The target was the flagellar protein FlgN from Methylobacteriaceae.

Target sequence: MLLACIKRLEAVVEEETEALEARRAVDLDGLNRRKSQGLLELTRLTRGLDVAALDTTVAIHLARLRDKLARNQQVVALHLRALEEIDDTLAQVALAAESDGTYSARANLRS

Starting antibody Fv, with heavy (HC) and light (LC) chains each numbered sequentially: VH: QITLKESGPTLVKPTQTLTLTCTFSGFSPEYRSMLDSWIRQPPGKALEWLALILGDDLKYNNPSLKSRLTVTKDTSKNQVVLTMTNMDPVDTATYYCARLVIVTSDVYWGQGTLVTVSS VL: DIQMTQSPSSLSTSVGDRVTITCRASQGENSLYAWYQQKPGKAPKLLIYETSNLASGVASRFSGSGSGTDFTFTISSLQPEDVATYFCQQLHDNRYTFGQGTKLEIK

Here is the predicted structure of the unmutated complex.
């Protein structure tokens, strides 16, 4: 289920951000594996998705995930290239939700 | 200090168009995604949503009013504007704007403005 | 259309009593639920969001629970300042729907 996938990914991202901000020791390899698995699942569930028809609850959680990843990327920018791949995927989906059905050519122009 | 303030006319004649502006202030620049809304409350009655705006562009109007409602958002002015055409005395209500900060789940409401529709 | 059936419509009880208010939604998949307090002449104040989370700055005597389409709001020990009207609220299918409210009074 798409919403459950998003929520699990939110939890993984928040766990890493909180641990790093608290300067706790973290299993970076384990967290990267969980984020990559979450991204793969999210990608499968969003193939062929009509973003203009997204339920508002799903759109809210996608926007929340994007914002949490942006914060997470700032915290871990020196350590993880995998975050850039995840962020690109979520930005595409979240941008479509914010742009209300914008097709990809318009999103690329951002004008 | 975080605030929302509704502004616009308090008395409107039937058939006229109502325009209300919600002005947001005090929100941290690091807050990114918002769900903004217009909600009204007729005297002594339940709240009724009018419109939702997710982010900057994703808009949803109450279907029972959809042809009468236009909502625009201007992030450079920190404003959301509601336009409602063909006002009728049954539209007399207190009109609120509200903002959900998606990352924190905090919700902020304006104080509301009473709009009376009468001859 | 979605209906939110809130019960009871009014309630009169004593300081220190446990208060329970319920809402039932006619539809509920992929929904977010909240509880609000509203005092006369004031905007609603968020108490509980996403079914069971206490909003920032809200006293711990307030709580929420529920699943599916059945939701419960509880005040564990009623205080004099809790006299107000309470509403449930659903976000579903791009719409907010509000309960009709429960007017809470002290005997």
């Amino acid at each position: 289920m798409l919403l459950a996938c998003i929520k699990r990914l939110e939890a993984v991202v928040e766990e890493e951000t909180e641990a790093l901000e608290a300067r706790r020791a973290v299993d970076l390899d384990g967290l990267n594996r969980r984020k990559s698995q979450g991204l793969l699942e999210l990608t499968r569930l969003t193939r062929g998705l009509d973003v203009a028809a997204l339920d508002t609850t799903v759109a809210i959680h996608l926007a929340r995930l994007r914002d949490k990843l942006a914060r997470n990327q700032q915290v871990v920018a020196l350590h993880l290239r995998a975050l850039e791949e995840i962020d690109d995927t979520l930005a595409q989906v979240a941008l479509a939700a914010e742009s209300d059905g914008t097709y990809s050519a318009r999103a690329n122009l951002r004008s | 200090q975080i605030t929302l303030k509704e502004s616009g006319p308090t008395l409107v004649k039937p058939t006229q168009t109502l325009t209300l502006t919600c002005t947001f202030s005090g929100f941290s620049p690091e807050y990114r995604s918002m769900l903004d809304s217009w909600i009204r409350q007729p005297p002594g009655k339940a709240l009724e949503w009018l419109a939702l705006i997710l982010g900057d562009d994703l808009k949803y109007n109450n279907p029972s009013l959809k042809s009468r409602l236009t909502v625009t958002k201007d992030t450079s002015k920190n404003q959301v504007v509601l336009t409602m055409t063909n006002m009728d005395p049954v539209d007399t209500a207190t009109y609120y704007c509200a903002r959900l900060v998606i990352v924190t789940s905090d919700v902020y409401w304006g104080q509301g403005t009473l709009v009376t529709v009468s001859s | 259309d979605i209906q939110m059936t809130q019960s009871p419509s009014s309630l009169s009880t004593s300081v220190g009593d446990r208060v329970t208010i319920t809402c039932r939604a006619s539809q509920g998949e992929n929904s977010l639920y909240a509880w609000y307090q509203q005092k006369p002449g004031k905007a609603p104040k968020l108490l509980i969001y996403e079914t069971s989370n206490l909003a920032s700055g809200v006293a711990s005597r307030f709580s929420g629970s529920g699943s599916g389409t059945d939701f419960t709001f509880t005040i564990s020990s009623l205080q004099p300042e809790d006299v107000a009207t309470y509403f449930c609220q659903q976000l579903h299918d791009n719409r907010y729907t509000f309960g009709q409210g429960t007017k809470l009074e002290i005997k």

All structures and changes in binding described here were computed, and none was checked by experiment.

The first mutant carried LC S31T in CDR-L1, where the serine only grazed target T57. Predicted binding was unchanged, and the starting design remained the baseline. The threonine made the same marginal contact, while elsewhere HC L35 came to rest against target I60. The added methyl group probably had little to engage at this peripheral position.

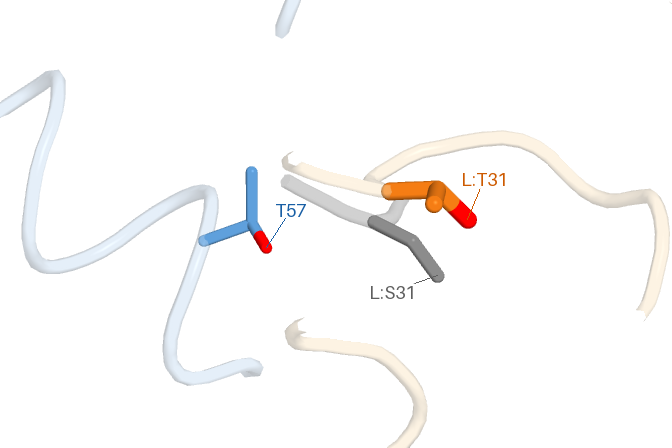
LC S31T beside target T57, with the old side chain gray, the new one orange and the target blue, as in all close-ups. Here and below, any dashes link polar atoms that lie close in one sampled model; the text goes by what most predictions agree on, which may be fewer bonds.

HC V103Y replaced a CDR-H3 valine that lay against target D67. The swap was predicted to improve binding and entered the baseline. The tyrosine kept that contact and also reached target K68 and R71. Its larger ring likely covered more of the helix, where the long aliphatic stems of lysine and arginine offer a good surface for an aromatic group.

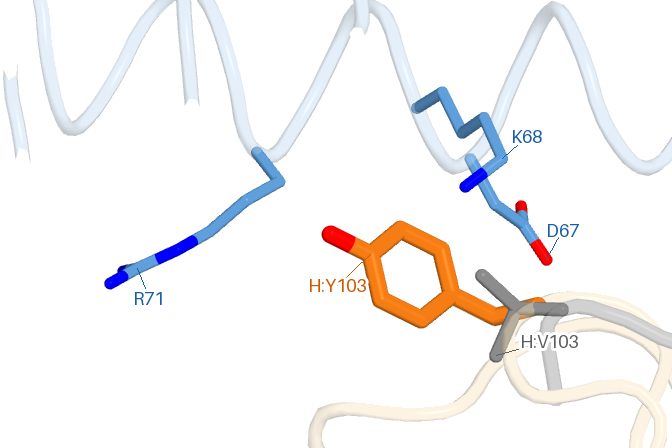
HC V103Y with target D67, K68 and R71.

The next mutant was HC M34L + HC I102V + LC N30Y. HC M34 in CDR-H1 had no stable target contact, and HC I102 in CDR-H3 packed against target A63 and R64, with a backbone hydrogen bond to the latter. LC N30 in CDR-L1 touched target L3 and made a backbone hydrogen bond to T57. The predicted effect was positive, and all three swaps were carried forward. The new residues retained these contacts, and HC V102 added target I60. Nearby, HC L52 gained target T56 and HC L54 gained target I60, while LC N94 stopped packing against target T56. The smaller valine may have let the loops settle differently, but the gain could not be assigned to one swap.

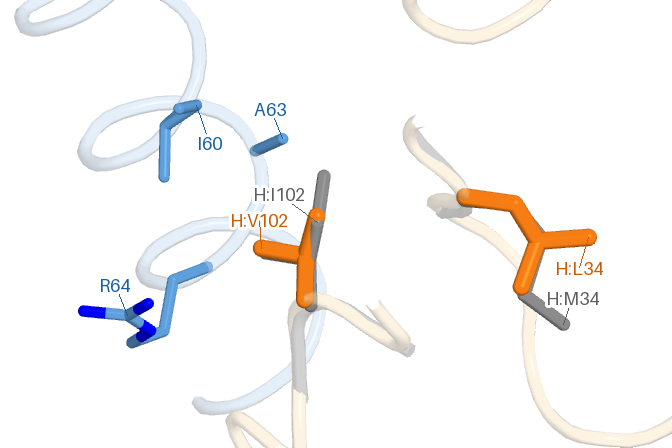
HC I102V and HC M34L with target I60, A63 and R64.

HC S33L altered a CDR-H1 serine that hydrogen-bonded to target R66 and D67 and also bound D67 through its backbone. The result was a large predicted loss, and the swap was dropped. The complex could not be modelled reliably, so its contacts were unknown. Leucine lacks a hydroxyl and was probably too bulky and nonpolar for a site beside two charged residues.

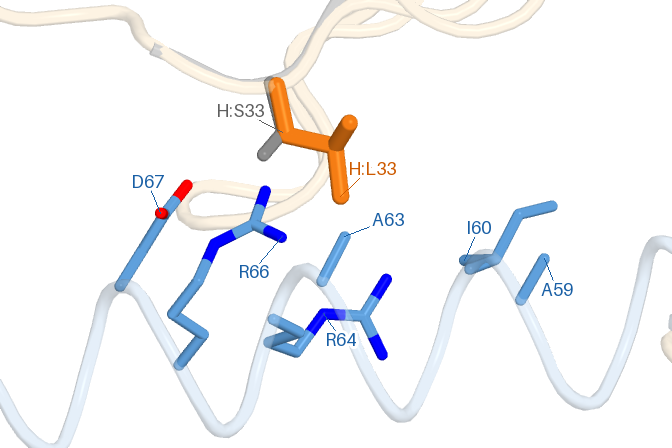
HC S33L laid onto the baseline pose, with target A59, I60, A63, R64, R66 and D67.

HC Y60G + LC E50L + LC L91F changed three loops. HC Y60 in CDR-H2 brushed target L54 and T56, LC E50 in CDR-L2 formed a salt bridge with target R64, and LC L91 in CDR-L3 rested on target T56. Predicted binding was sharply reduced, so the baseline stood. The glycine had no steady contact, and LC L50 lay against target H61 with the salt bridge gone. LC F91 contacted target T56 and I60 and made a backbone hydrogen bond to T57. LC D93 gained a backbone hydrogen bond to target D55, whereas HC V102 lost target I60. Lost charge pairing, a looser CDR-H2 and added bulk could each have contributed.

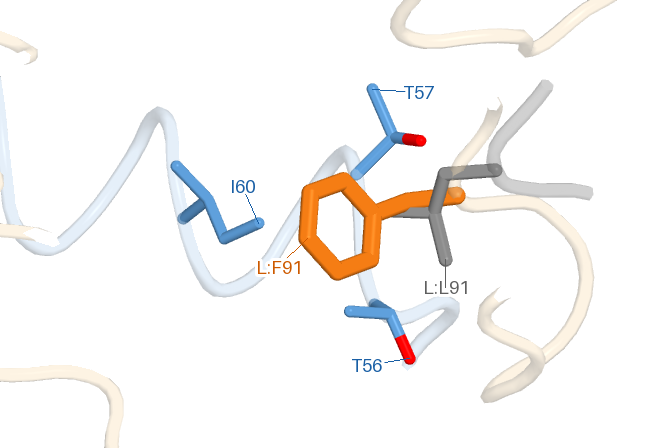
LC L91F with target T56, T57 and I60.

HC Y60R changed only the tyrosine that skimmed target L54 and T56. This swap was predicted to be advantageous and joined the baseline. The arginine hydrogen-bonded to target T56 and to the backbone of target L54. LC Y30 also gained contact with target D55, although HC L52 lost target T56 and HC V102 lost target I60. A long, flexible hydrogen-bond donor probably suited the exposed backbone of this target loop better than a rigid ring.

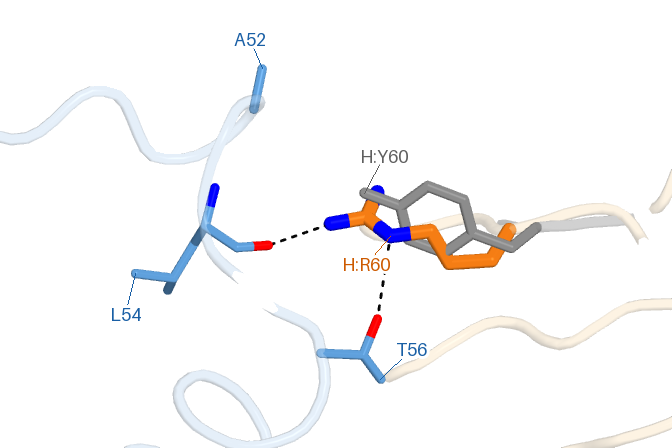
HC Y60R with target A52, L54 and T56.

LC Y30L removed a ring that spanned target L3, D55, T57 and V58, at a position with a backbone hydrogen bond to T57. The swap was predicted to be tolerated but was not adopted. Leucine kept the hydrogen bond and the packing against target L3 and D55, suggesting that the ring's wider reach added little.

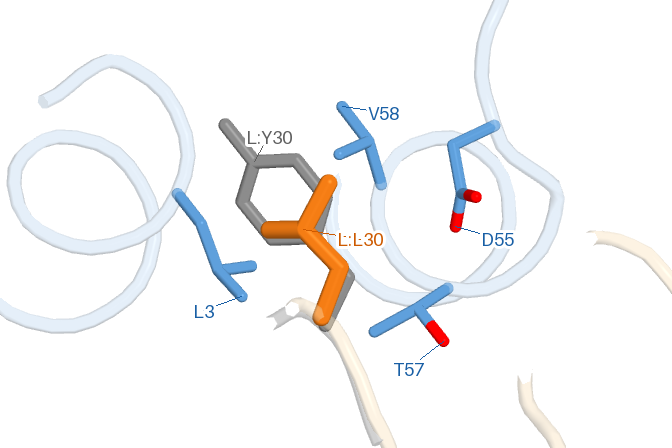
LC Y30L with target L3, D55, T57 and V58.

HC R60L + HC Y103R + LC N94I followed. HC R60 had bonded to target L54 and T56, and HC Y103 had covered target D67, K68 and R71. LC N94 in CDR-L3 had hydrogen-bonded to both the backbone and the side chain of target T56. The combination was predicted to impair binding severely and was discarded. No dependable model of the complex emerged. Removing two polar partners of target T56 was a plausible cause, but could not be separated from the loss of the tyrosine.

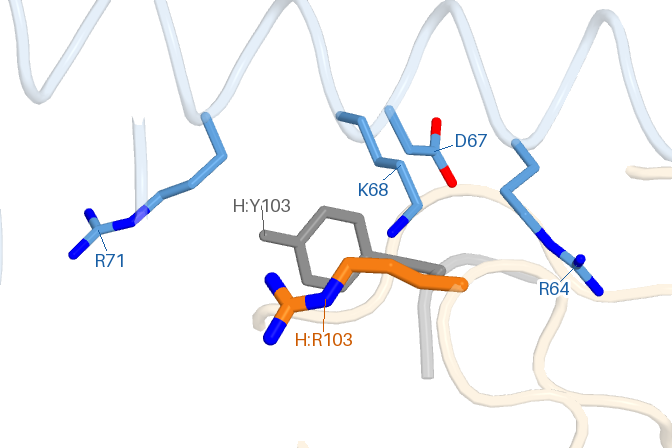
HC Y103R with target R64, D67, K68 and R71.

HC R32K exchanged a CDR-H1 arginine that leaned on target D67. The predicted effect was neutral, and the baseline kept arginine. Lysine made the same contact, while LC Y30 lost touch with target V58. The two long, positive side chains appeared interchangeable here.

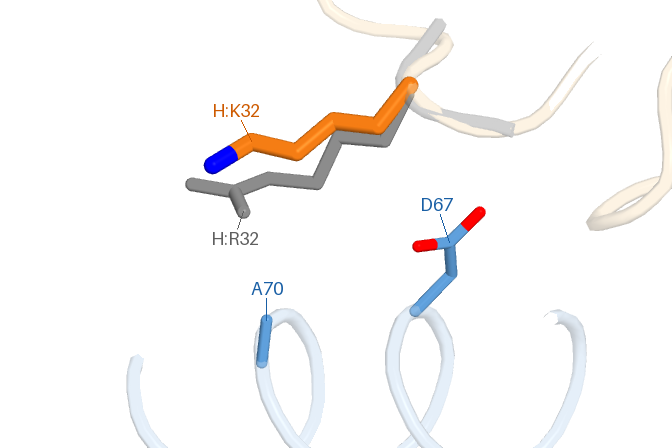
HC R32K with target D67 and A70.

LC L91Q put an amide in place of a leucine that now packed against target T56 and T57. Predicted binding stayed about the same, and leucine was retained. The glutamine hydrogen-bonded to target T57, HC L52 and HC L100 gained packing against target T56 and I60 respectively, and HC Y103 gained a backbone hydrogen bond to target K68. The backbone hydrogen bonds of HC V102 and LC Y30 disappeared, as did the LC E50 salt bridge. These changes may have offset one another, implying that the salt bridge was not indispensable.

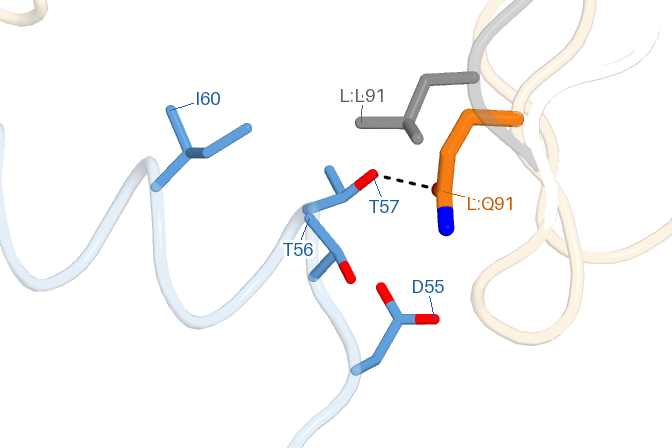
LC L91Q with target D55, T56, T57 and I60.

HC V102D introduced a carboxylate where valine sat against target A63 and R64 and made a backbone hydrogen bond to R64. It was predicted to be highly damaging and was not kept. The aspartate lost those contacts and lay near target D67. HC S105 lost its hydrogen bond to target R64, and HC R60 traded its bond to target T56 for one to the backbone of A52. Repulsion between the two aspartates, together with lost nonpolar packing, was the likely cause.

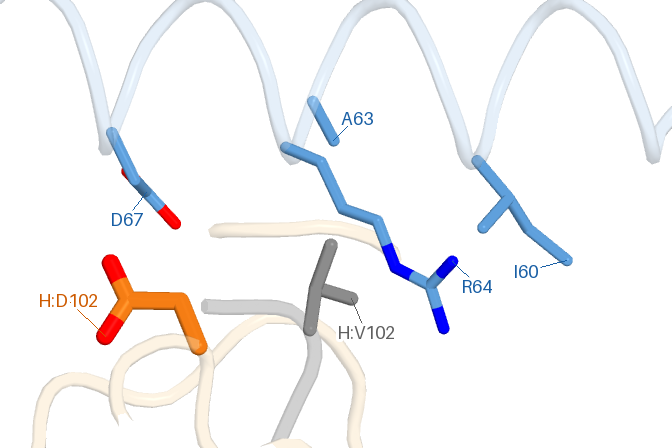
HC V102D with target I60, A63, R64 and D67.

HC S33G + HC L58S + HC Y103R altered the serine bonded to target R66 and D67, a CDR-H2 leucine in faint contact with target A59, and the tyrosine covering target D67, K68 and R71. The predicted effect was strongly negative, leaving the baseline in place. Neither HC G33 nor HC S58 held a steady contact, and HC R103 engaged only target D67, through packing and a salt bridge. HC L54 lost target A59 and I60, and HC V102 lost its backbone hydrogen bond. HC L100 gained target I60, and LC D93 approached the like-charged target D55. The new salt bridge apparently could not make up for the lost contacts, though no single swap could be blamed.

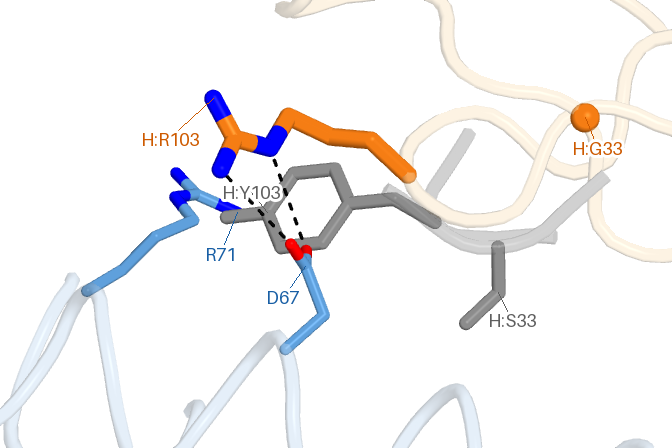
HC Y103R and HC S33G with target D67 and R71, the old binder laid onto the new pose.

LC Y30N restored the original asparagine in place of the tyrosine touching target L3, D55, T57 and V58. Predicted binding was unchanged, and tyrosine stayed in the baseline. Asparagine kept only the packing against target L3 and the backbone hydrogen bond to T57. Tyrosine and leucine shared both contacts, which probably explained why the three behaved alike.

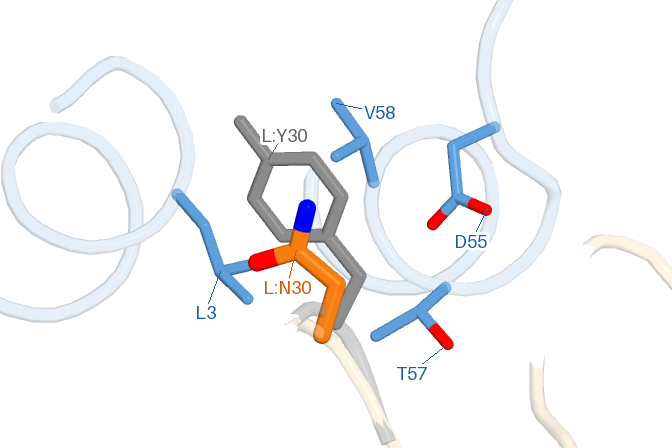
LC Y30N with target L3, D55, T57 and V58.

HC R32T shortened and neutralized the side chain lying against target D67. It brought neither a predicted gain nor a loss and was not carried forward. The threonine scarcely reached that aspartate, suggesting that neither length nor positive charge mattered much here.

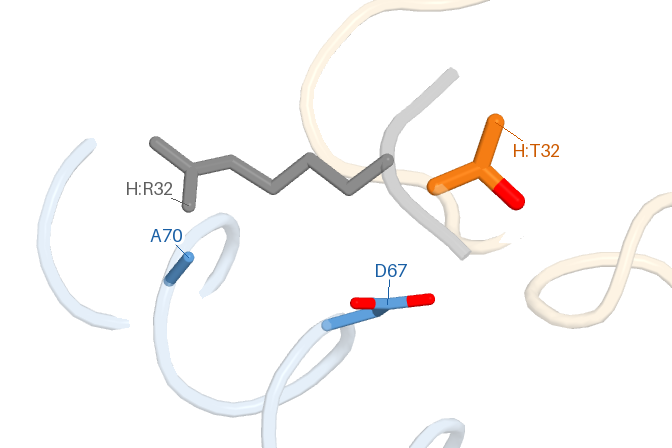
HC R32T with target D67 and A70.

HC L34M + LC Y30N + LC L32Y combined two reversions with a new CDR-L1 swap. HC L34 had no stable contact, LC Y30 covered target L3, D55, T57 and V58, and LC L32 rested on target T57. The mutant was predicted to be tolerated, without displacing the baseline. Neither restored residue held a steady contact, but LC Y32 hydrogen-bonded to target K7 and H61 and packed against T57 and H61. Its contacts may have replaced those lost at LC position 30, or this edge may simply have contributed little.

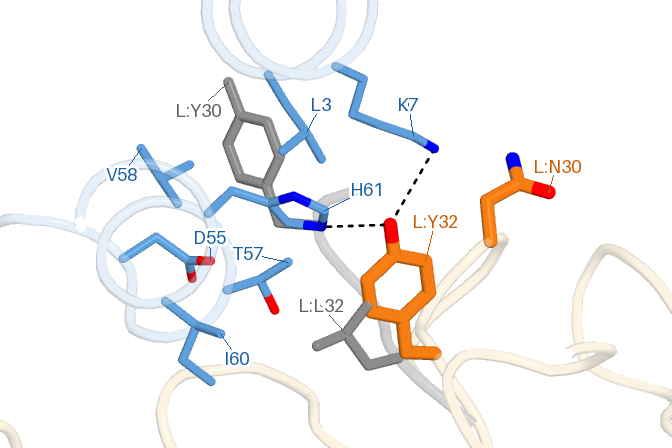
LC L32Y and LC Y30N with target L3, K7, D55, T57, V58, I60 and H61.

LC N94E replaced the asparagine that hydrogen-bonded to the backbone and side chain of target T56. Predicted binding was reduced, and the swap was set aside. Glutamate made only glancing contact with that threonine, while HC R60 gained a bond to the backbone of target A52. Being longer and unable to donate a hydrogen bond, the new side chain probably could not reproduce the amide's pairing.

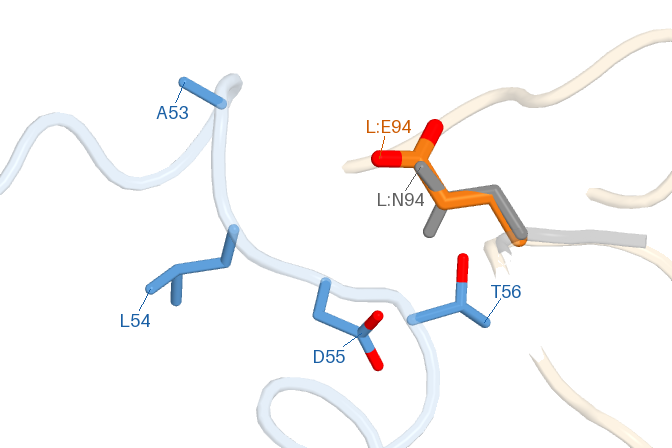
LC N94E with target A53, L54, D55 and T56.

LC N94M exchanged the same partner of target T56 for a nonpolar residue. A large predicted loss followed, and asparagine was retained. Methionine packed against target T56 and made a backbone hydrogen bond to it, but the side-chain bonds were gone. HC R60 also lost its bonds to target L54 and T56, and HC L54 lost target A59. Packing seemed a poor substitute for the polar network around this threonine.

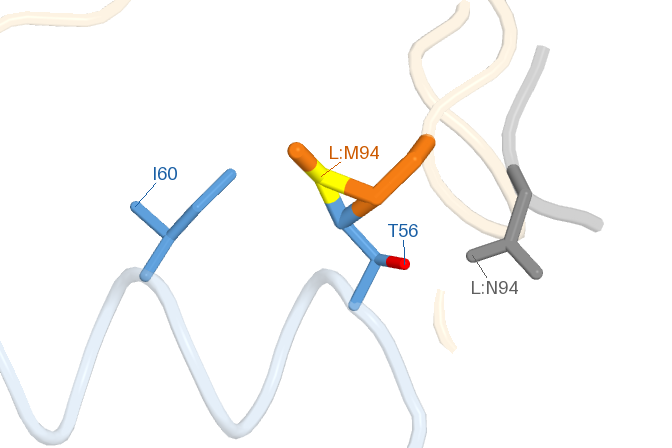
LC N94M with target T56 and I60, the old binder laid onto the new pose.

HC V102E + LC Y30M + LC L91H changed the valine on target A63 and R64, the tyrosine on target L3, D55, T57 and V58, and the leucine on target T56 and T57. The mutant was predicted to impair binding greatly and was rejected. Its placement was too uncertain for contacts to be assigned. Glutamate may have been repelled by target D67, as proposed for aspartate, but its effect was not isolated.

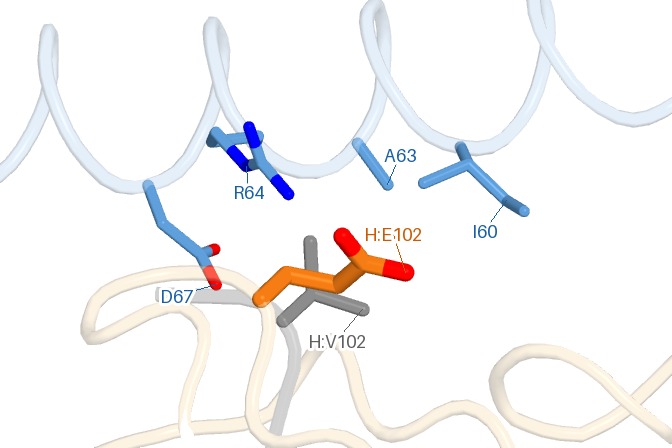
HC V102E with target I60, A63, R64 and D67.

The best design carried HC M34L + HC Y60R + HC I102V + HC V103Y + LC N30Y. Its predicted binding was greatly improved over the start, and its interface was modelled with confidence.

Final sequence: VH: QITLKESGPTLVKPTQTLTLTCTFSGFSPEYRSLLDSWIRQPPGKALEWLALILGDDLKRNNPSLKSRLTVTKDTSKNQVVLTMTNMDPVDTATYYCARLVVYTSDVYWGQGTLVTVSS VL: DIQMTQSPSSLSTSVGDRVTITCRASQGEYSLYAWYQQKPGKAPKLLIYETSNLASGVASRFSGSGSGTDFTFTISSLQPEDVATYFCQQLHDNRYTFGQGTKLEIK

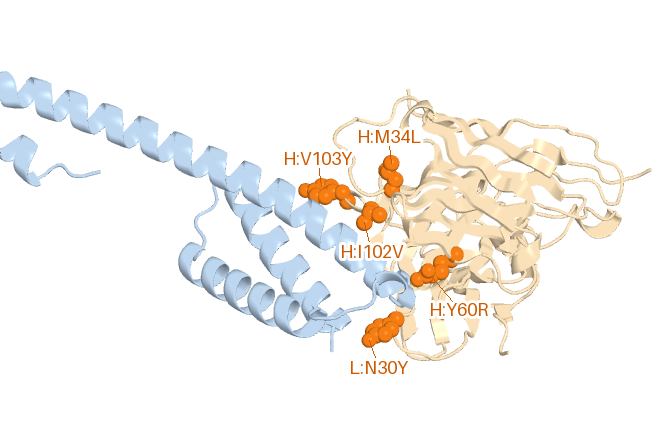
The final complex, with the target pale blue, the binder pale orange and side chains that differ from the start as orange spheres.

Overall, the predictions favored a binder that held two neighboring parts of FlgN. Around target L54 and T56, they favored well-placed hydrogen bonds from arginine at HC 60 and asparagine at LC 94. Along the target helix from A63 to R71, they favored a small hydroxyl-bearing residue at HC 33, a compact nonpolar residue at HC 102 and tyrosine at HC 103, although the preference for valine over isoleucine at HC 102 was never tested alone. In the final model, HC L35 and HC L54 covered target I60 between these sites, while HC S105 and LC E50 engaged target R64. HC 32, LC 30 and LC 31 were permissive, as was LC 91 toward glutamine, so extra contacts did not always bring a predicted gain. The predictions argued against an acidic residue at HC 102 near target D67, nonpolar bulk at HC 33, and swaps that removed the side-chain hydrogen bonds from LC 94 to target T56.